Student: What is the target here, and what do we start from?

Tutor: The target is a BspA family leucine-rich repeat surface protein from Campylobacter magnus, possibly just one domain of it. The binder is a 63-residue minibinder. Every structure and every outcome we discuss is computed, not measured.

Target sequence: SKVRDMIGMFHSCYYFNQPLDNWDVSSVEFMSFMFDTALSFNADISGWNVGRFTSVRSMFCCAKSFKQDISGWKLADERKKELHKGRNRYKYYDRNE
Starting binder, our first parent sequence: QFPDVSRATVLASAPAPGNGRRRVLRDGDEGYLVYQSPTRTRILAFPASDRDMLREARAVVRQ

Folding the sequences together gives this model.
Amino acid sequence: SKVRDMIGMFHSCYYFNQPLDNWDVSSVEFMSFMFDTALSFNADISGWNVGRFTSVRSMFCCAKSFKQDISGWKLADERKKELHKGRNRYKYYDRNE
Amino acid sequence: QFPDVSRATVLASAPAPGNGRRRVLRDGDEGYLVYQSPTRTRILAFPASDRDMLREARAVVRQ
């Protein structure tokens, strides 16, 4: 089935760097914080079909290893400005039960 | 420390994958986007004054 929400999926996954090029993200509406502080992530996602108005706030904030060329994404220019917005006003908590 | 949101006001709530539930909460000046399932709890805390984040969080819950 279609996945529409990937908010924070790899947030603070300090060592994650697995290939994601085969993922179909064409129906994803929300990628906010997806790789925020994913310190080792640099998989090639240049071929992802990211929507023009996909929410991408802080998607790559503090993703210090990420160097892939995403200029080919059809993401609107006003959305591109959100990719690296700081997250220091936000706190993320994640706990296994 | 993991936040205690038990007294927060629920602004939006919907079922979520993994037998979970996603909620937008507010407690005074703090907003929260919460995912909770039998095996996992994830909370994004943000200032409640951040209207853009609050709108985005509500959209995530209502998608």

Student: Where does the binder sit?

Tutor: On two kinds of surface. The binder's strand from Arg40 to Phe46 runs along the target's strand Lys91 to Asn96, with backbone hydrogen bonds from binder Thr41, Ile43 and Ala45. Its helix, roughly Met53 to Val60, covers target loops containing Ile7, Phe30 and Phe33. Charged residues surround these patches: Asp5, Arg57, Asp94 and Glu97.

Student: Take the candidate Phe46Gln/Asp50Glu/Glu56Ala. In the parent sequence Phe46 packs on the target's Tyr90, Asp50 pairs with Arg57 and hydrogen-bonds to Tyr90, and Glu56 packs on Phe30 and hydrogen-bonds to Ser32 and Ser55. What's the likely effect?

Tutor: Likely a loss in binding, by prediction, so the parent sequence stays. The model gives no reliable pose, so new contacts can't be read. Losing an aromatic ring and a hydrogen-bonding acid may both hurt, but the three substitutions can't be separated.

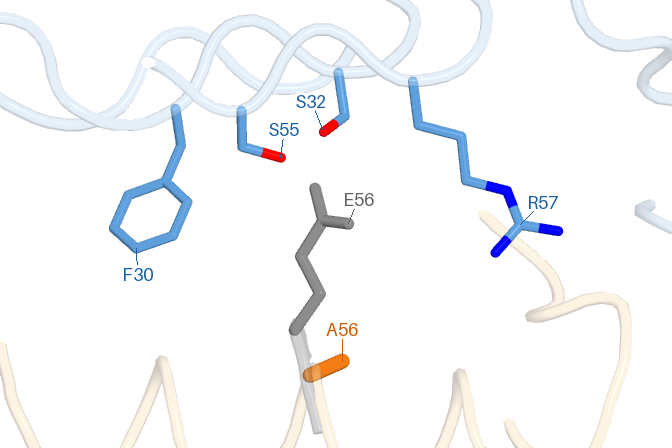
Glu56Ala laid onto the earlier design's pose, with the old side chain gray, the new one orange and the target's Phe30, Ser32, Ser55 and Arg57 blue. Here and below, any dashes link polar atoms that lie close in one sampled model; the text follows the consensus of the predictions, so the two can differ.

Student: Now Phe2Ile/Leu33Met/Leu44Met. Phe2 packs on the target's Tyr93, Asp94 and Arg95, Leu44 on Phe33 and Tyr92, and Leu33 only grazes Ile7. If the parent sequence acquired all three, which direction would predicted binding move?

Tutor: Downward, most likely, according to the model, and the parent sequence is kept. Again the pose is unreliable. All three replacements are still greasy, so polarity isn't the issue; loss of the aromatic ring at position 2 is one possible reason, though nothing here isolates it.

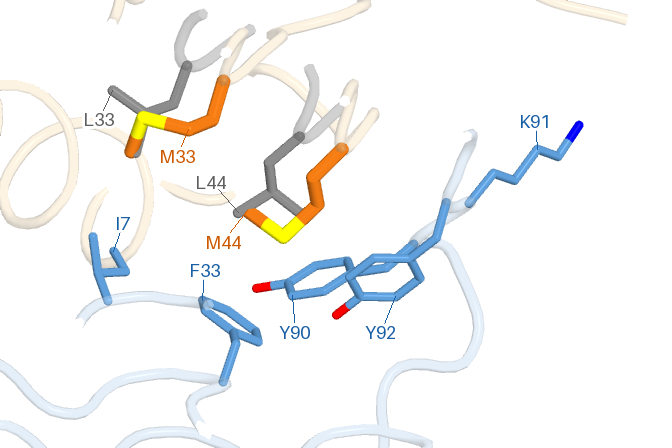
Leu44Met and Leu33Met, shown with the target's Ile7, Phe33, Tyr90, Lys91 and Tyr92.

Student: Arg40 forms a salt bridge with the target's Asp94 and a hydrogen bond to Asn96. Does Arg40Lys render the binder less effective?

Tutor: No; the prediction is equally effective, and the parent sequence is unchanged. Lys40 makes only light contact with the target's Arg95, Asn96 and Glu97, and the modelled salt bridge is gone. Keeping the positive charge near acidic residues may be what offsets that.

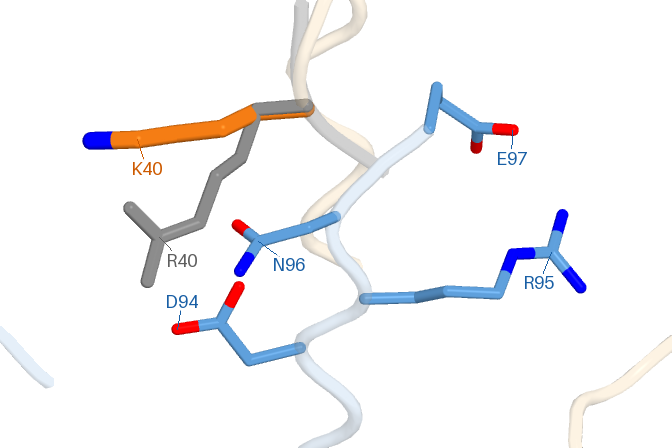
Arg40Lys beside the target's Asp94, Arg95, Asn96 and Glu97.

Student: Next, Ser37Phe/Pro47Phe/Ala59Glu. Ser37 just reaches the target's Glu97, Pro47 packs on Arg89 and Tyr90, and Ala59 packs on Phe30. Is this candidate predicted to bind more tightly than the parent sequence?

Tutor: No, less tightly, the model predicts, so none of the three is carried forward. There is no dependable pose to inspect. A charged Glu against the target's greasy Phe30 is a plausible problem, but the two bulky Phe residues arrive at the same time.

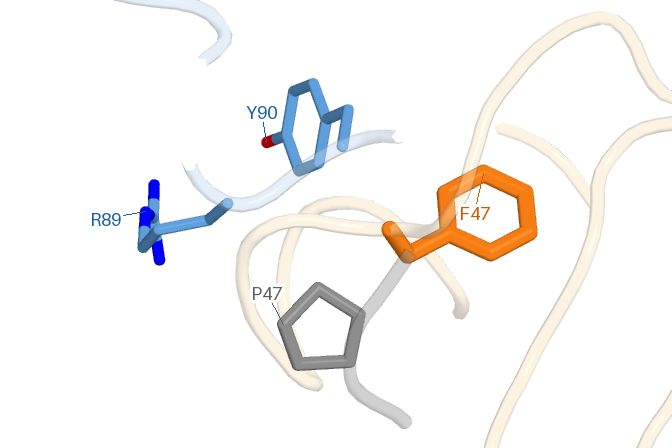
Pro47Phe laid onto the earlier design's pose, near the target's Arg89 and Tyr90.

Student: Thr39 shares a backbone-to-backbone hydrogen bond with the target's Glu97. What's the likely effect of Thr39Lys?

Tutor: Likely no real change in predicted binding; the parent sequence stands. The same backbone hydrogen bond remains, which probably explains the flat result, since it doesn't depend on the side chain.

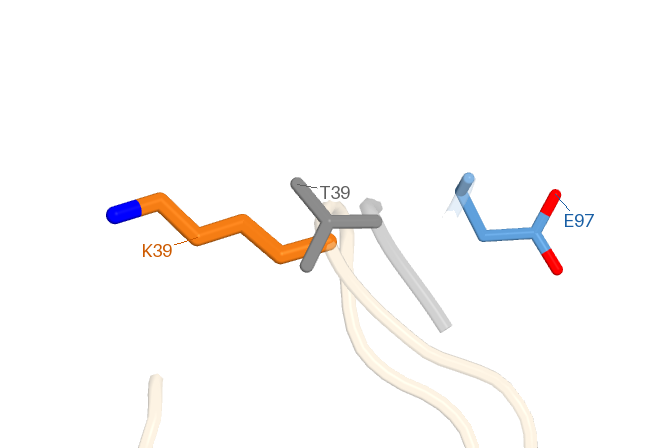
Thr39Lys next to the target's Glu97.

Student: And if the parent sequence acquires Val60Ile? Val60 packs on the target's Ile7 and Phe30.

Tutor: Binding probably moves nowhere; the prediction is flat, and Val60 is retained. Ile60 packs on the same two residues. One greasy side chain replaces another of similar size.

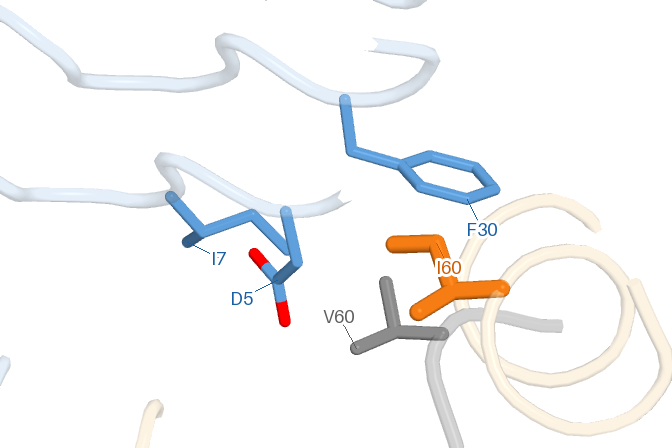
Val60Ile with the target's Asp5, Ile7 and Phe30.

Student: Back to Leu44, packed on the target's Phe33 and Tyr92. Does Leu44Phe make the binder less effective?

Tutor: No, more effective, by prediction, and Leu44Phe joins the parent sequence. Phe44 packs on the target's Ile7, Gly8 and Tyr92. Elsewhere, binder Tyr35 now contacts Asp5 and Met53 packs on Arg57, while Arg42 loses its salt bridge with Asp94. The larger aromatic side chain probably covers more of this greasy patch.

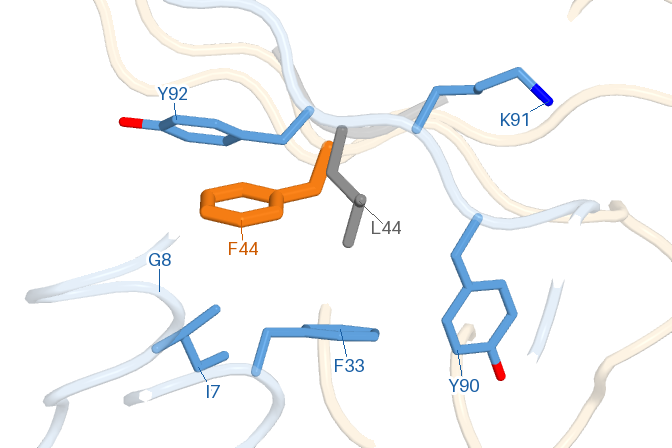
Leu44Phe with the target's Ile7, Gly8, Phe33, Tyr90, Lys91 and Tyr92.

Student: So Phe44 is now in the parent sequence. Is Phe44Leu/Glu56Leu/Val60Ile predicted to bind more tightly? Glu56 still packs on the target's Phe30 and hydrogen-bonds to Ser32 and Ser55, and Val60 now packs on Asp5 and Phe30.

Tutor: No, less tightly, the model expects, and the parent sequence holds. Leu44 keeps only Tyr92, Leu56 and Ile60 make slight contact with Ser32 and Ile7, and Tyr35 loses Asp5. Leu56 can't replace the hydrogen bonds of Glu56, which may contribute alongside the smaller residue at 44.

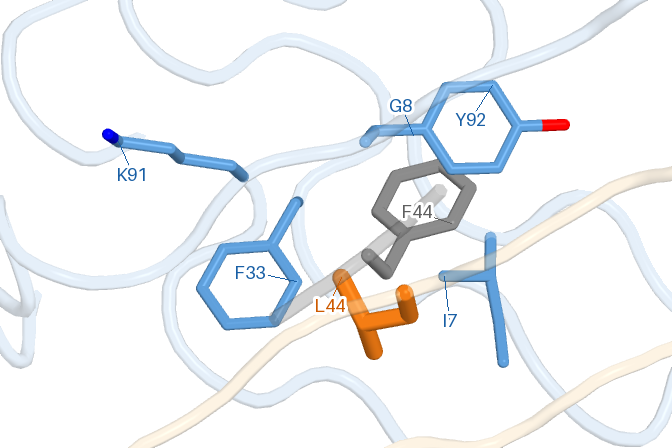
Phe44Leu with the target's Ile7, Gly8, Phe33, Lys91 and Tyr92.

Student: Gln1 sits at the edge, only brushing the target's Tyr93. What's the likely effect of Gln1Arg?

Tutor: Likely a loss in binding, as predicted, so Gln1 stays. Arg1 brushes Tyr93 just as lightly. The modelled contacts from Tyr35 to Asp5 and Met53 to Arg57 disappear, but nothing at position 1 explains why.

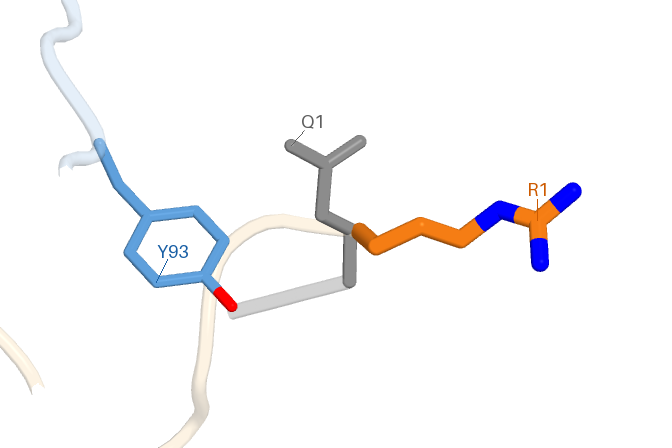
Gln1Arg near the target's Tyr93.

Student: Suppose the parent sequence acquires Arg40Leu/Phe44Tyr/Ala59Pro. Arg40 pairs with the target's Asp94, Phe44 packs on Ile7, Gly8 and Tyr92, and Ala59 packs on Phe30. Which direction would predicted binding take?

Tutor: Downward, most likely, and by a large predicted margin; the parent sequence remains. No trustworthy pose emerges. Leu40 removes the positive charge that Lys40 had preserved, a likely contributor, but Pro within a helix is also disruptive, so the blame can't be divided.

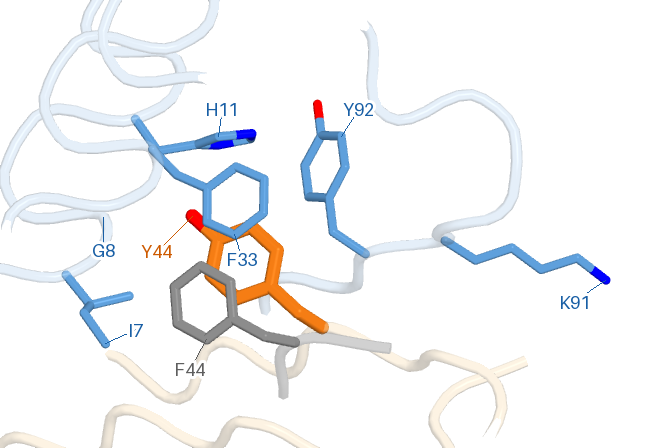
Phe44Tyr with the target's Ile7, Gly8, His11, Phe33, Lys91 and Tyr92.

Student: Gln36 has no steady contact with the target. Does Gln36Arg render the binder less effective?

Tutor: Yes, less effective, the prediction says, and Gln36 is kept. Arg36 does gain a salt bridge with the target's Glu97, but it also sits near Arg95, which carries the same charge. That repulsion, plus the loss of Tyr35's contacts with Asp5, may outweigh the gain.

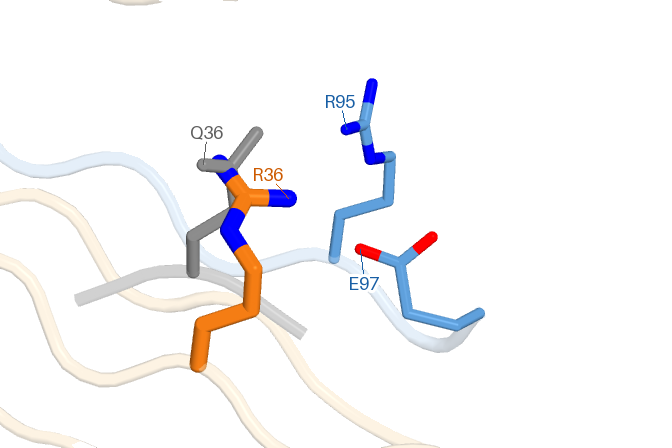
Gln36Arg between the target's Arg95 and Glu97.

Student: What about Gln1Arg/Gln36Arg/Thr39Lys together? In the parent sequence Gln1 grazes the target's Tyr93, Gln36 touches nothing steadily, and Thr39 has its backbone bond to Glu97. Is the trio predicted to bind more tightly?

Tutor: Yes, far more tightly, by prediction, and all three enter the parent sequence. Arg36 pairs with Glu97, position 39 keeps its backbone bond, and Arg42 now hydrogen-bonds to Tyr92 and to the backbone of Ile7 and Gly8. Added positive charge near an acidic residue may help, but the contacts don't explain why the set succeeds when Gln1Arg and Gln36Arg each looked worse alone.

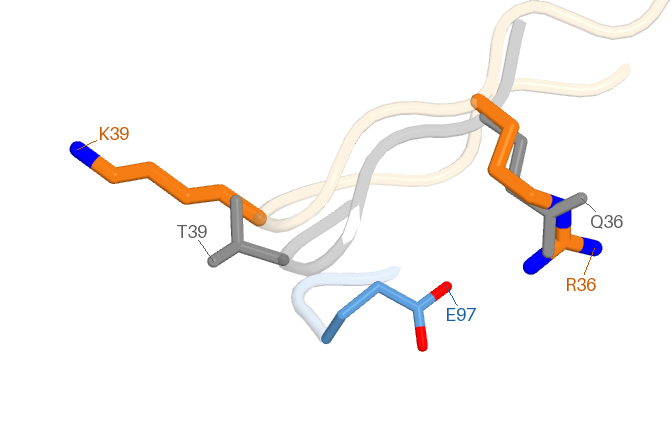
Thr39Lys and Gln36Arg beside the target's Glu97.

Student: Now Arg36Thr/Arg40Ala/Arg42Tyr. Arg36 pairs with the target's Glu97, Arg40 pairs with Asp94, and Arg42 has those hydrogen bonds to Tyr92, Ile7 and Gly8. What's the likely effect?

Tutor: Likely a loss in binding, and a large one in the model, so the three arginines stay. Thr36 has no steady contact and Ala40 makes only light ones. Tyr42 packs on a different set, the target's Tyr14, Thr37, Leu39, Cys62 and Asp94, so the binder seems to have shifted. Removing three positive charges from an acidic edge is the likely reason, as a group.

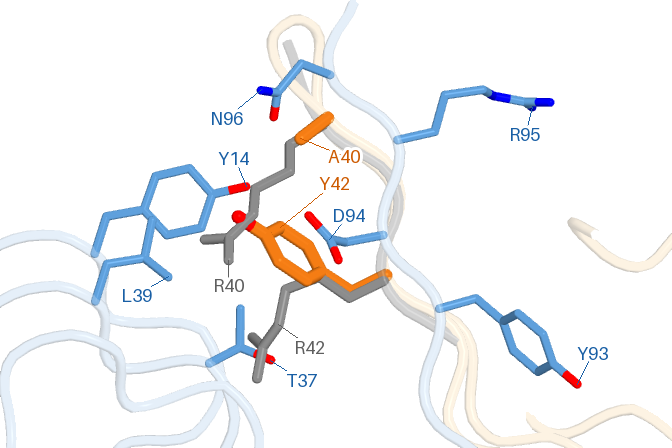
Arg42Tyr and Arg40Ala, with the old binder laid onto the new pose, near the target's Tyr14, Thr37, Leu39, Tyr93, Asp94, Arg95 and Asn96.

Student: If the parent sequence acquires Phe2Arg/Ala45Ser/Val60Ile, which way does predicted binding go? Phe2 packs on the target's Tyr93, Asp94 and Arg95, Ala45 bonds through its backbone to Lys91, and Val60 packs on Phe30.

Tutor: Downward, most likely, with a large predicted drop; the parent sequence stays. The pose is unreliable. Arg2 gives up an aromatic ring and brings positive charge near the target's Arg95, a reasonable suspect, though not an isolated one.

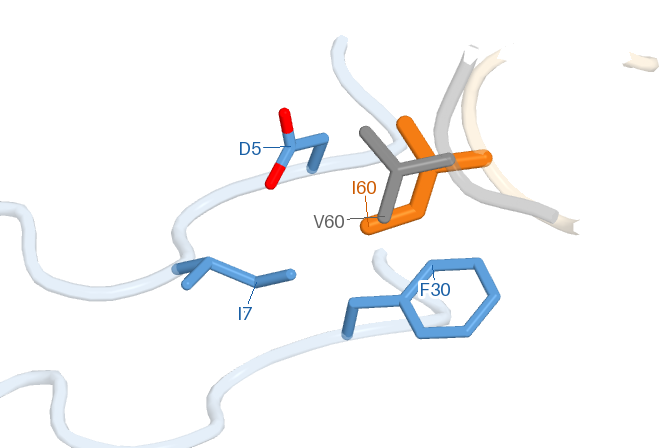
Val60Ile with the target's Asp5, Ile7 and Phe30.

Student: Does Arg40Ile/Arg42Tyr/Asp50Tyr render the binder less effective? Arg40 pairs with the target's Asp94, Arg42 hydrogen-bonds to Tyr92 and the backbone of Ile7 and Gly8, and Asp50 hydrogen-bonds to Tyr90.

Tutor: Yes, much less effective, according to the prediction, and the parent sequence is unchanged. No pose can be trusted. Two positive charges near acidic residues are lost together, which probably matters, but Asp50Tyr may share the blame.

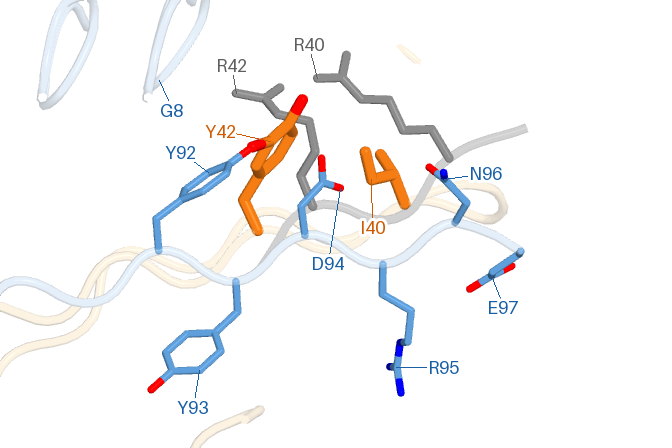
Arg42Tyr and Arg40Ile with the target's Gly8, Tyr92, Tyr93, Asp94, Arg95, Asn96 and Glu97.

Student: Ala59 packs on the target's Phe30. Is the Ala59Lys variant predicted to bind more tightly than the parent sequence?

Tutor: No, far less tightly, the model predicts, so Ala59 stays. Lys59 hardly contacts Phe30, and Met53 loses Arg57. A long charged side chain probably suits this greasy spot poorly, and here the substitution stands alone.

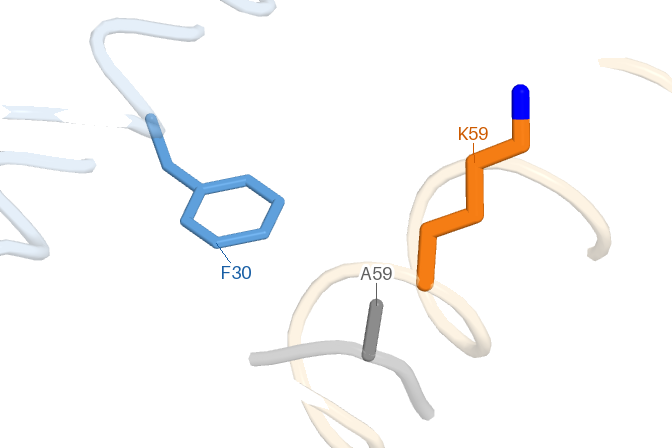
Ala59Lys facing the target's Phe30.

Student: Which design is the overall best, then?

Tutor: The parent sequence as it now stands, with Gln1Arg, Gln36Arg, Thr39Lys and Leu44Phe. It is predicted to bind far better than the start.

Final binder: RFPDVSRATVLASAPAPGNGRRRVLRDGDEGYLVYRSPKRTRIFAFPASDRDMLREARAVVRQ

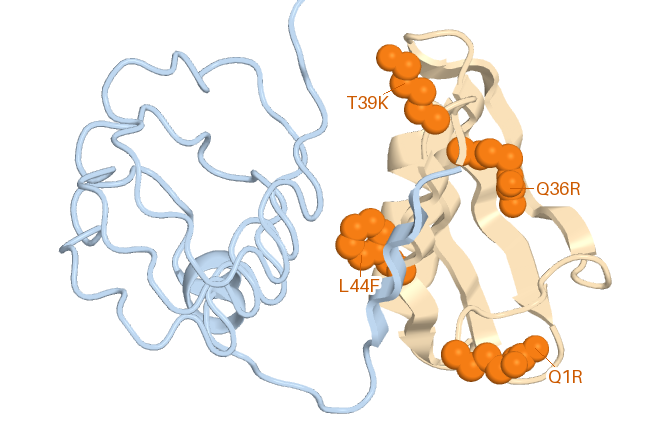
The whole final complex, with the target pale blue, the binder pale orange and the side chains that differ from the start as orange spheres.

Student: What does this target want from a binder?

Tutor: The predictions favor a strand lying along the target's Lys91 to Asn96, with backbone hydrogen bonds at binder positions 39, 41, 43 and 45. Position 44 wants a large aromatic: Phe beat Leu on its own, while Met and Tyr appeared only in losing groups. Position 40 wants positive charge: Lys matched Arg, and every uncharged replacement came in a group that lost. Arg42 looks worth keeping, with the same caution about grouping.

Arg1, Arg36 and Lys39 are favored as a set, not one by one. On the helix, position 59 should stay small, because Lys alone was costly. Position 60 accepts Val or Ile, and Glu56 seems useful for its hydrogen bonds. Phe2 also appears to matter, though it was never tested alone. Avoid charge against the target's Phe30, and avoid stripping positive charge from the side facing Asp94 and Glu97.